# Side-chain replacements in a minibinder for a Synergistales protein

The starting design is a 66-residue minibinder that lays two helices against a thiamine-binding protein domain-containing protein from Synergistales. All structures and binding outcomes here come from computation, not experiment.

Target sequence: MPVRPSGCRRKRVKQGRREEKIPERERGIPVCSLEKTMTCELSFLPIQAEDYSSEVKKVLSMIKNSGLEHIVGDMSTTVRGDPQTVWSLVEAIYDSMFTQCRFVLDIRVSNVCGCN

Starting design: MSSSDKEELIKAYEQAIKNYKKQLKRIRSGDIKDDEDEELALAIAQNLRKLEQHYERFLQIYFGDS

Backbone model:
């Protein structure tokens, strides 16, 4: 909220304020309240396609071009960043692939791993 | 869900699993190794595991509680 200090509240300008925090900030609590981020575990699974690798490559390209931080790991693919951008990526994947193949799109979103 | 729709989905799942196994084997044979190939291999391996889980759940739902 407006205030409880981080370096500050000086009230100044507009910041329209709102954000939350501060203060309790990095000084004794590792809190993510100042940076709103979303972590999304994403899996695009074609189940009926002429070329499964080609469809997967298309989606990997969308993820890479999204500007979001991402990791293609051993167990899962994760993206992280501004929630509006994450949701836009998910929507773009579904909409652009809807006519390309039959697929399952698994998503899991969380705010608990967004502090980094 | 009709009986023919279920059979069509079984066929799609089994074909997809077969295809993912084949593609993963080809990538891991070491023919081409750059960062893009590595990411594709990881994504295909993720997909194979998750697709087998989805297939198992599908079979449980539509053939396990008749």
């Amino acid at each position: 909220m407006p205030v409880r200090p981080s370096g500050c509240r000086r009230k100044r300008v507009k910041q329209g304020r709102r954000e939350e925090k501060i203060p309790e900030r990095e000084r004794g609590i590792p809190v993510c309240s100042l940076e709103k981020t979303m972590t999304c575990e994403l899996s695009f699974l074609p189940i009926q396609a002429e070329d499964y690798s080609s469809e997967v490559k298309k989606v990997l390209s969308m993820i890479k071009n999204s500007g979001l931080e991402h990791i293609v790991g051993d167990m899962s693919t994760t993206v992280r960043g501004d929630p509006q951008t994450v949701w836009s990526l998910v929507e773009a994947i579904y909409d652009s692939m809807f006519t390309q193949c039959r697929f399952v799109l698994d998503i899991r979103v969380s705010n608990v791993c967004g502090c980094n | 869900m009709s009986s023919s729709d279920k059979e069509e989905l079984i066929k799609a799942y089994e074909q997809a699993i077969k295809n993912y196994k084949k593609q993963l084997k080809r990538i891991r044979s070491g023919d081409i190794k750059d960062d893009e190939d590595e990411e594709l291999a990881l994504a295909i391996a993720q997909n194979l595991r998750k697709l087998e889980q989805h297939y198992e759940r599908f079979l449980q739902i539509y053939f396990g509680d008749s």

The binder's helix 1 lies against target P46, I47, Y52 and S53. Helix 2 crosses the target's helix from V56 to K64, its loop from G73 to S76, and the strands carrying L45 and D106.

Each mutant is compared with the template, the best design so far. Residues belong to the binder unless marked as the target's.

## A16G and K50F

A16 in helix 1 rests against target I47 and Y52, while K50 in helix 2 hydrogen-bonds to target S43 and touches L45. What do glycine and phenylalanine do here?

Prediction: The effect is strongly negative, and the template stays. No reliable binding arrangement emerges. Glycine may weaken the helix, or phenylalanine may crowd the target's strand.

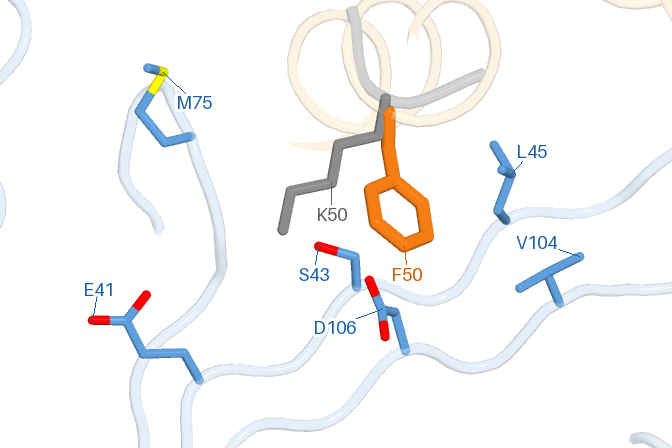
K50F near target S43, L45 and D106, with the old side chain gray, the new one orange and target residues blue. These views use one predicted model apiece and draw its polar contacts as dashes; the text goes by what most predictions agree on, which may be fewer bonds.

## N19Q and H54L

N19 touches target Y52, and H54 lies against target V104 and hydrogen-bonds to D106. How do these replacements fare?

Prediction: The effect is positive, and this mutant becomes the template. Q19 and L54 keep the packing, and K50 gains a salt bridge to target D106. Leucine may suit the nonpolar strand surface while freeing the aspartate, though Q19 could also contribute.

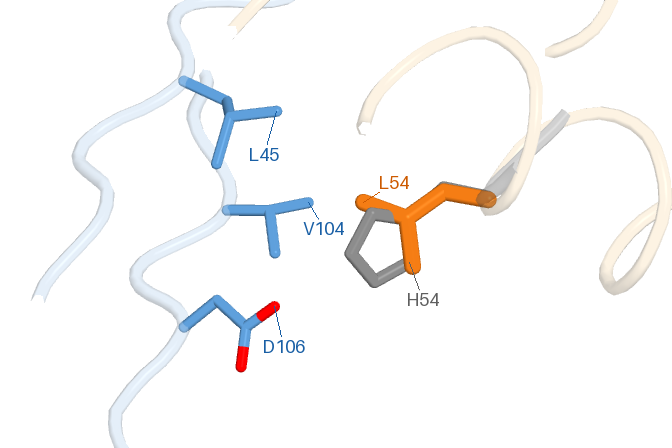
H54L near target L45, V104 and D106.

## Y13F, A16N, Q23P and E36D

Y13 and A16 both meet target I47, Q23 hydrogen-bonds to target S53, and E36 grazes target K64. What follows from replacing them together?

Prediction: The template stays, because the effect is strongly negative and the binder finds no dependable placement. Proline disrupts helices and asparagine may crowd position 16, but neither is tested alone.

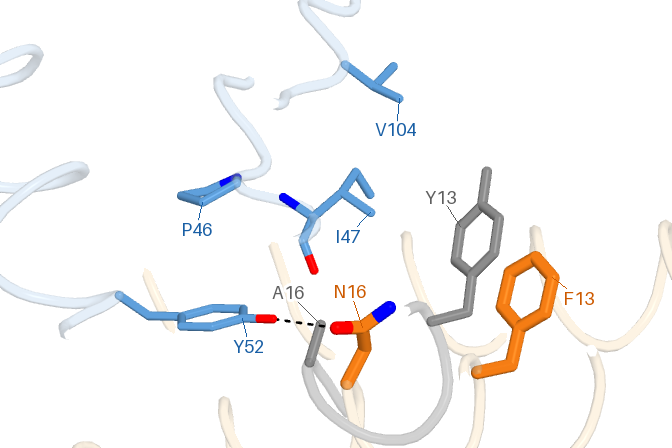
A16N and Y13F near target P46, I47 and Y52.

## E7I and E39D

E7 has no lasting target contact, while E39 forms a salt bridge with target K64 and touches V72. What do isoleucine and a shorter acid bring?

Prediction: A positive effect makes this the template. D39 keeps both interactions and also packs against target K64, A12 reaches target Q48, and I7 stays off the interface. These small shifts do not show which replacement helps.

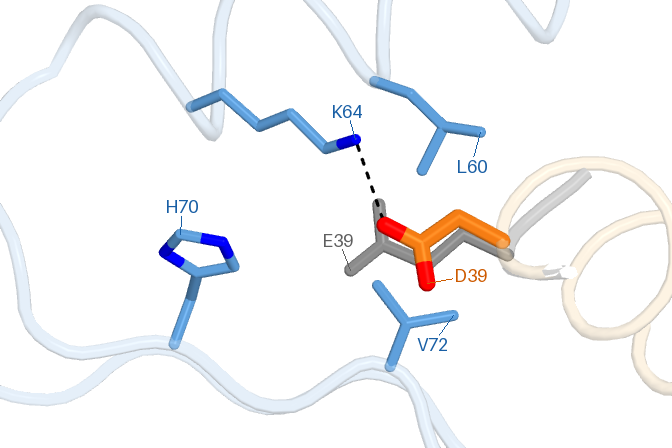
E39D near target L60, K64 and V72.

## L51G

L51 in helix 2 packs against target L45. What happens without its side chain?

Prediction: The effect is positive, and G51 is carried forward. It only grazes target L45, Q46 gains a hydrogen bond to target S43, and I44 leaves target V56. Glycine usually destabilizes helices, so the gain may reflect relief of crowding against the strand.

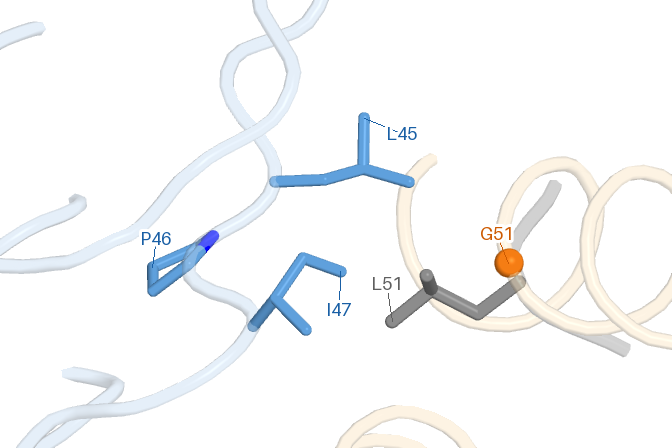
L51G near target L45, P46 and I47.

## I10A, Q15N, Q23D and D31G

Q23 rests on target S53 and Q15 brushes target Y52, while I10 and the loop residue D31 make no steady contact. How does this mutant compare?

Prediction: The effect is positive, and all these replacements enter the template. D23 hydrogen-bonds to the backbone of target S53, and R26 also bonds to that serine, although Q46 and K50 lose their bonds to target S43. Better anchoring of helix 1 is plausible, but no replacement is isolated.

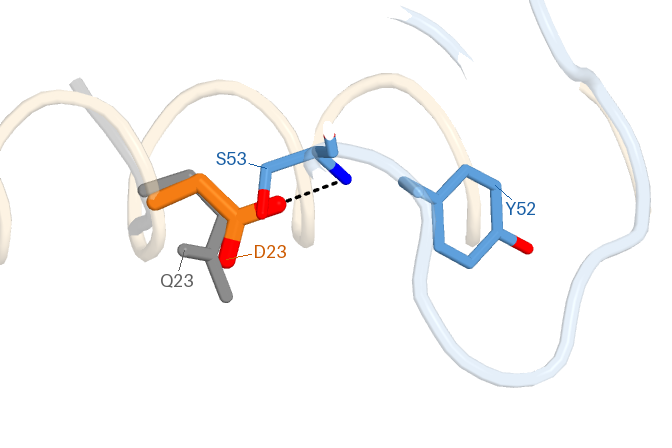
Q23D near target Y52 and S53.

## K11R, S29K, D35E and S66Q

None of the original residues holds a steady target contact. Does replacing them matter?

Prediction: The effect is neutral, leaving the template in place. Only E35 reaches the target, grazing K64, so these positions probably contribute little.

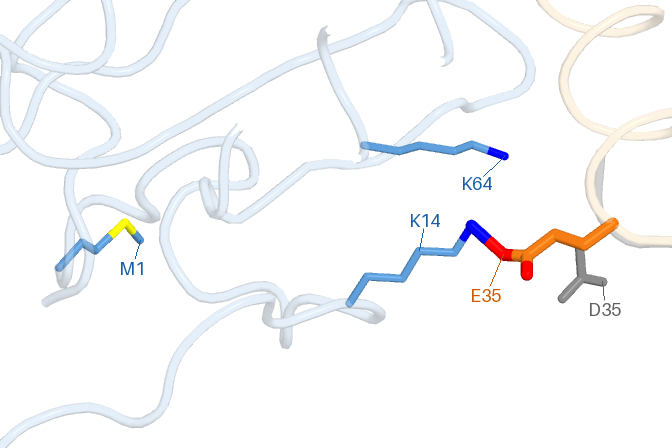
D35E with target M1, K14 and K64.

## L42R and S66N

L42 in helix 2 lies on target V72 and G73, while the terminal S66 is free. What do arginine and asparagine change?

Prediction: The effect is neutral, and neither is kept. R42 preserves the packing, hydrogen-bonds to the backbone of target V72 and pairs with D74. Exposed polar contacts may barely repay the cost of displacing water.

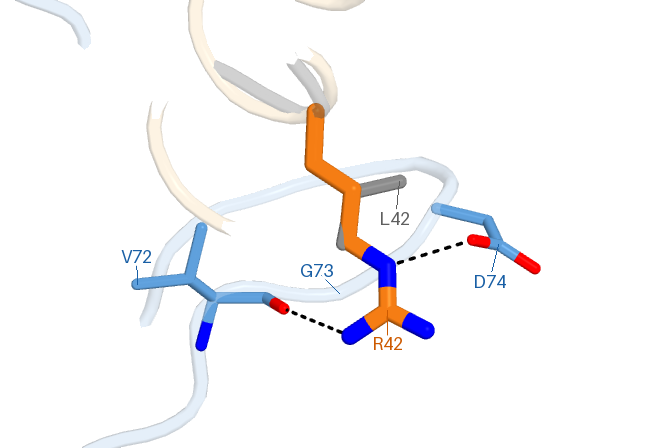
L42R near target V72, G73 and D74.

## Y20M

Y20 in helix 1 packs against target L45, P46 and Y52 and hydrogen-bonds to the P46 backbone. Can methionine stand in?

Prediction: The effect is negative, so tyrosine stays. M20 still touches target L45 and Y52 but loses P46 entirely, and K50 slips off target L45. The site probably favors a ring tipped with a hydroxyl.

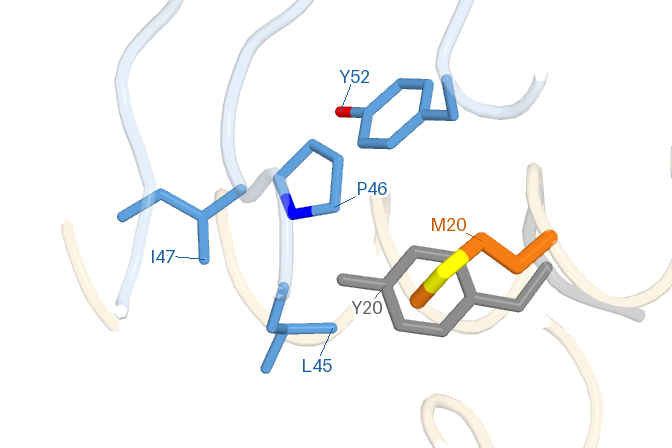
Y20M near target L45, P46 and Y52.

## D35E and A45T

Both original residues sit in helix 2 without steady target contact. What do larger side chains do?

Prediction: The template stands, with a neutral effect. T45 brushes target D74, and Q46 gains a bond to target S43 but loses one to the T77 backbone. The gains and losses may cancel.

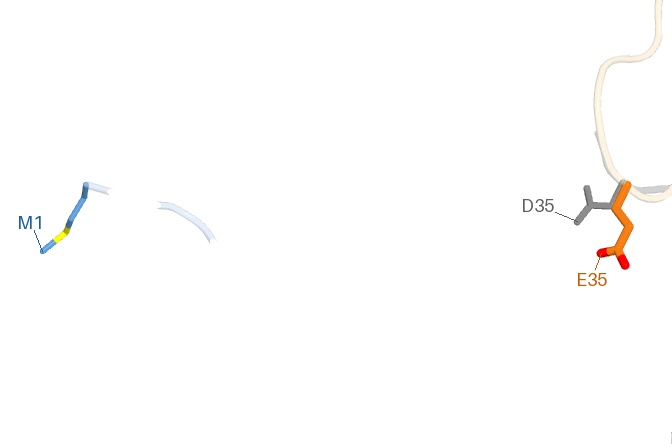
D35E with target M1.

## L9T

L9 in helix 1 lightly touches target I47 and R102. How does a smaller, polar residue fare?

Prediction: The effect is neutral, and L9 remains. T9 makes no steady contact, suggesting that the leucine's light touch is dispensable.

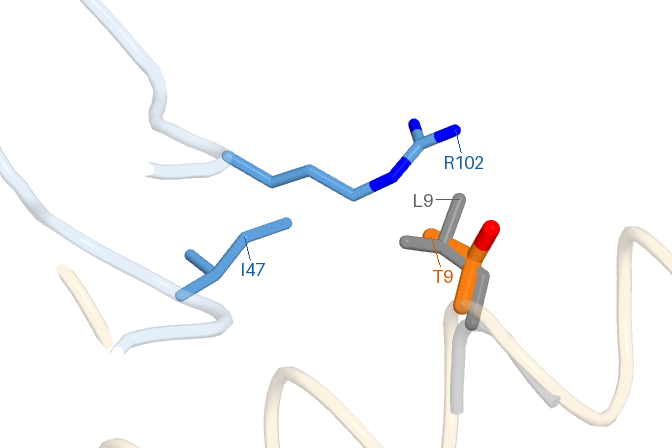
L9T near target I47 and R102.

## S29K and I44L

S29 is off the interface, and I44 packs against target S53. What do lysine and leucine do?

Prediction: Neither is adopted, as the effect is neutral. L44 only skims target S53, D23 shifts its bond from that serine's backbone to its side chain, and R26 lets go. This polar network appears adaptable.

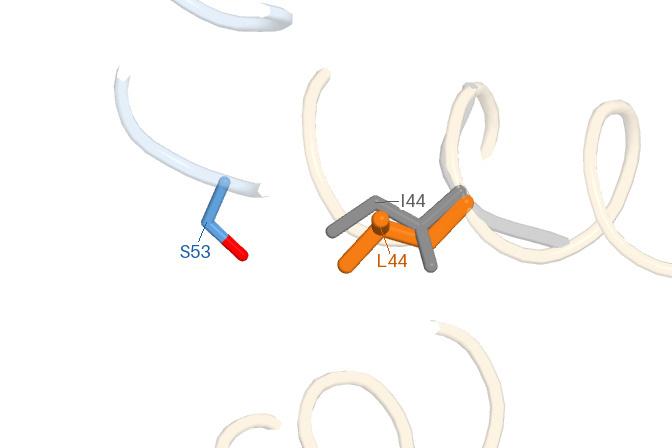
I44L near target S53.

## K50L

K50 packs against target L45 and D106 and forms a salt bridge with D106. What happens without the charge?

Prediction: The effect is neutral, and K50 stays. Leucine keeps the packing, which suggests that the salt bridge is optional or that nonpolar contact compensates.

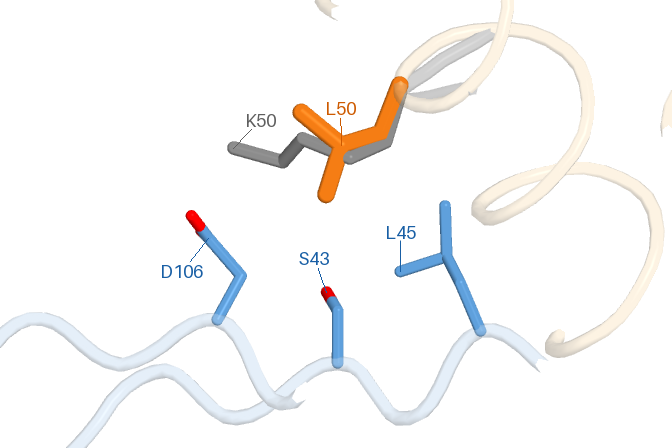
K50L near target S43, L45 and D106.

## L9T and A45T

L9 grazes target I47 and R102, and A45 has no steady partner. How do the threonines fare together?

Prediction: The combined effect is neutral, and the template is unchanged. T9 hydrogen-bonds to target R102 and T45 skims D74, while D23 and I44 lose contact with target S53. Such peripheral exchanges seem to matter little.

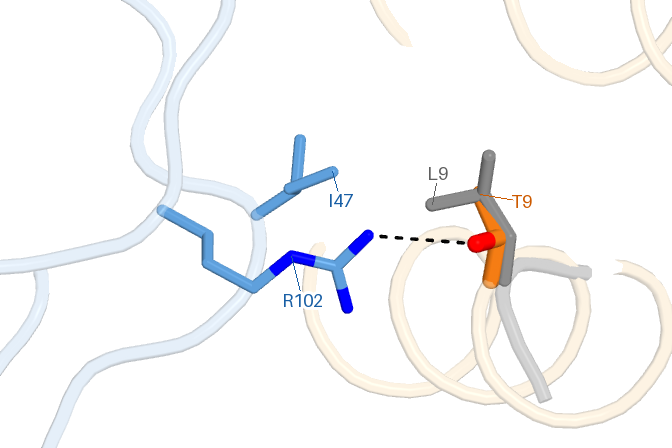
L9T near target I47 and R102.

## M1S, E36D, E38R and Q60R

Of the original residues, only E36 engages the target, through a salt bridge with K64. What does this set do?

Prediction: The effect is neutral, so none is kept. D36 preserves the bridge and the others stay clear of the target, suggesting that either acid serves at position 36.

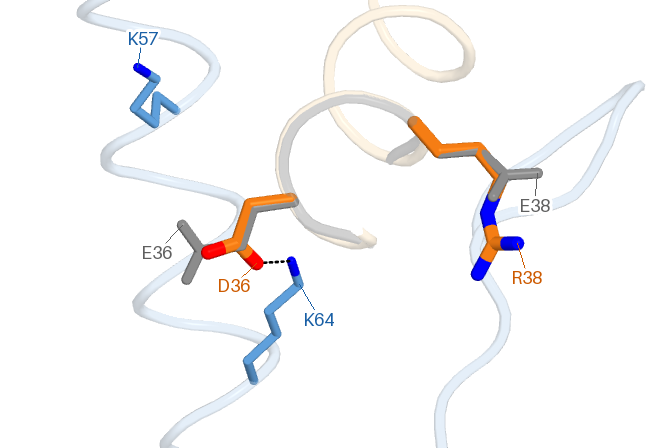
E36D and E38R with target K57 and K64.

## L42R

L42 rests on target V72 and G73. What does arginine do alone?

Prediction: The effect is again neutral, and L42 remains. The bond to the target's V72 backbone and the bridge to D74 both return, with no net predicted benefit.

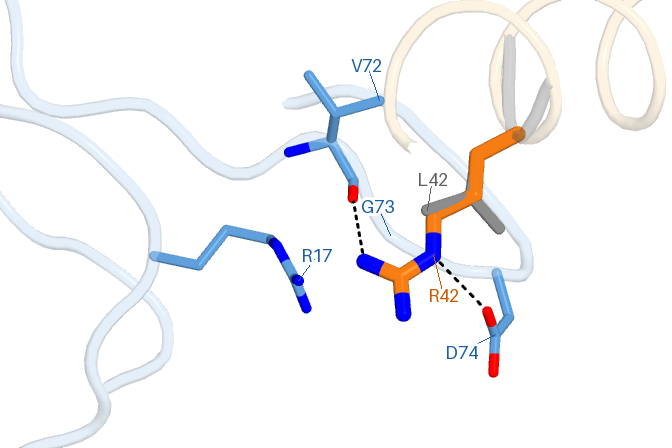
L42R near target V72, G73 and D74.

## Q19E, D39E, Y55F and Q60R

Q19 touches target Y52 and D39 now touches only target V72, while Y55 and Q60 lack steady contacts. How does this combination compare?

Prediction: A neutral effect leaves the template as it is. E19 keeps its packing, and E39 restores the bridge to target K64. Acid length at position 39 may therefore matter little, though the other replacements could mask a difference.

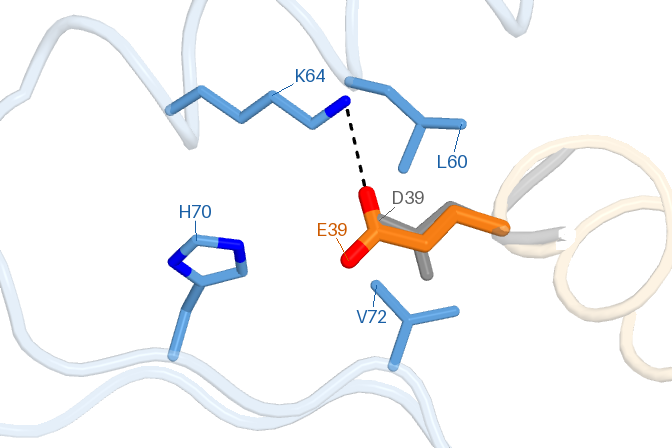
D39E near target L60, K64 and V72.

## Y13Q, E36D, L40A and N47Q

Y13 packs on target I47, E36 pairs with target K64, and L40 covers target V56, K57 and L60. N47 hydrogen-bonds to the target's F44 backbone. What happens when all change?

Prediction: The effect is strongly negative, with no credible docked arrangement, and the template stays. Since E36D is tolerated elsewhere, lost packing at 13 or 40, or an overlong amide at 47, is the likelier cause.

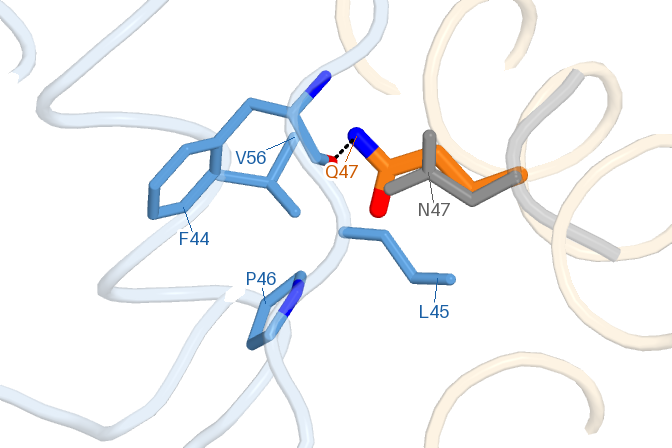
N47Q near target F44, L45 and P46.

## L9T and I44L

L9 skims target I47 and R102, and I44 lies on target S53. How does this pairing fare?

Prediction: The effect is neutral, and neither is kept. T9 bonds to target R102, L44 grazes target S53 and V56, and the bonds around that serine rearrange. Both positions again appear tolerant.

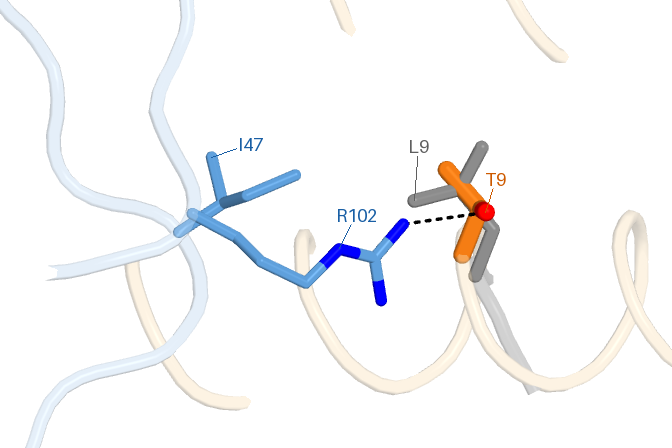
L9T near target I47 and R102.

## The resulting design

The best design carries E7I, I10A, Q15N, N19Q, Q23D, D31G, E39D, L51G and H54L. It is predicted to be far better than the start, with a confidently modelled interface.

Final design: MSSSDKIELAKAYENAIKQYKKDLKRIRSGGIKDDEDEDLALAIAQNLRKGEQLYERFLQIYFGDS

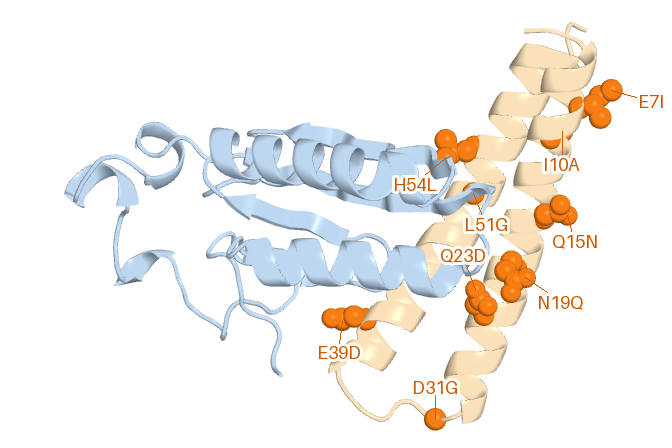
The whole final complex, with the target pale blue, the binder pale orange and side chains that differ from the start as orange spheres.

## What this target wants

The predictions favor nonpolar packing around target L45, I47 and Y52, supported by hydrogen bonds to the target's backbone. Tyrosine at binder position 20 and a minimal residue at 51 have the most direct support, each from a single replacement.

The favored design also packs Y13 and A16 on target I47, L40 and A43 on the target's helix, and L54 on target L45. The amides of Q46 and N47 bond to the target's backbone, D23 and R26 meet target S53, and an acid at 36 faces target K64. Their individual contributions remain untested.

The predictions argue against methionine at 20 and leucine at 51. Glycine or asparagine at 16, proline at 23, phenylalanine at 50, and the combination Y13Q, L40A and N47Q call for caution, though each appears only alongside other replacements. Extra polar contacts from positions 9 and 42 bring no predicted gain.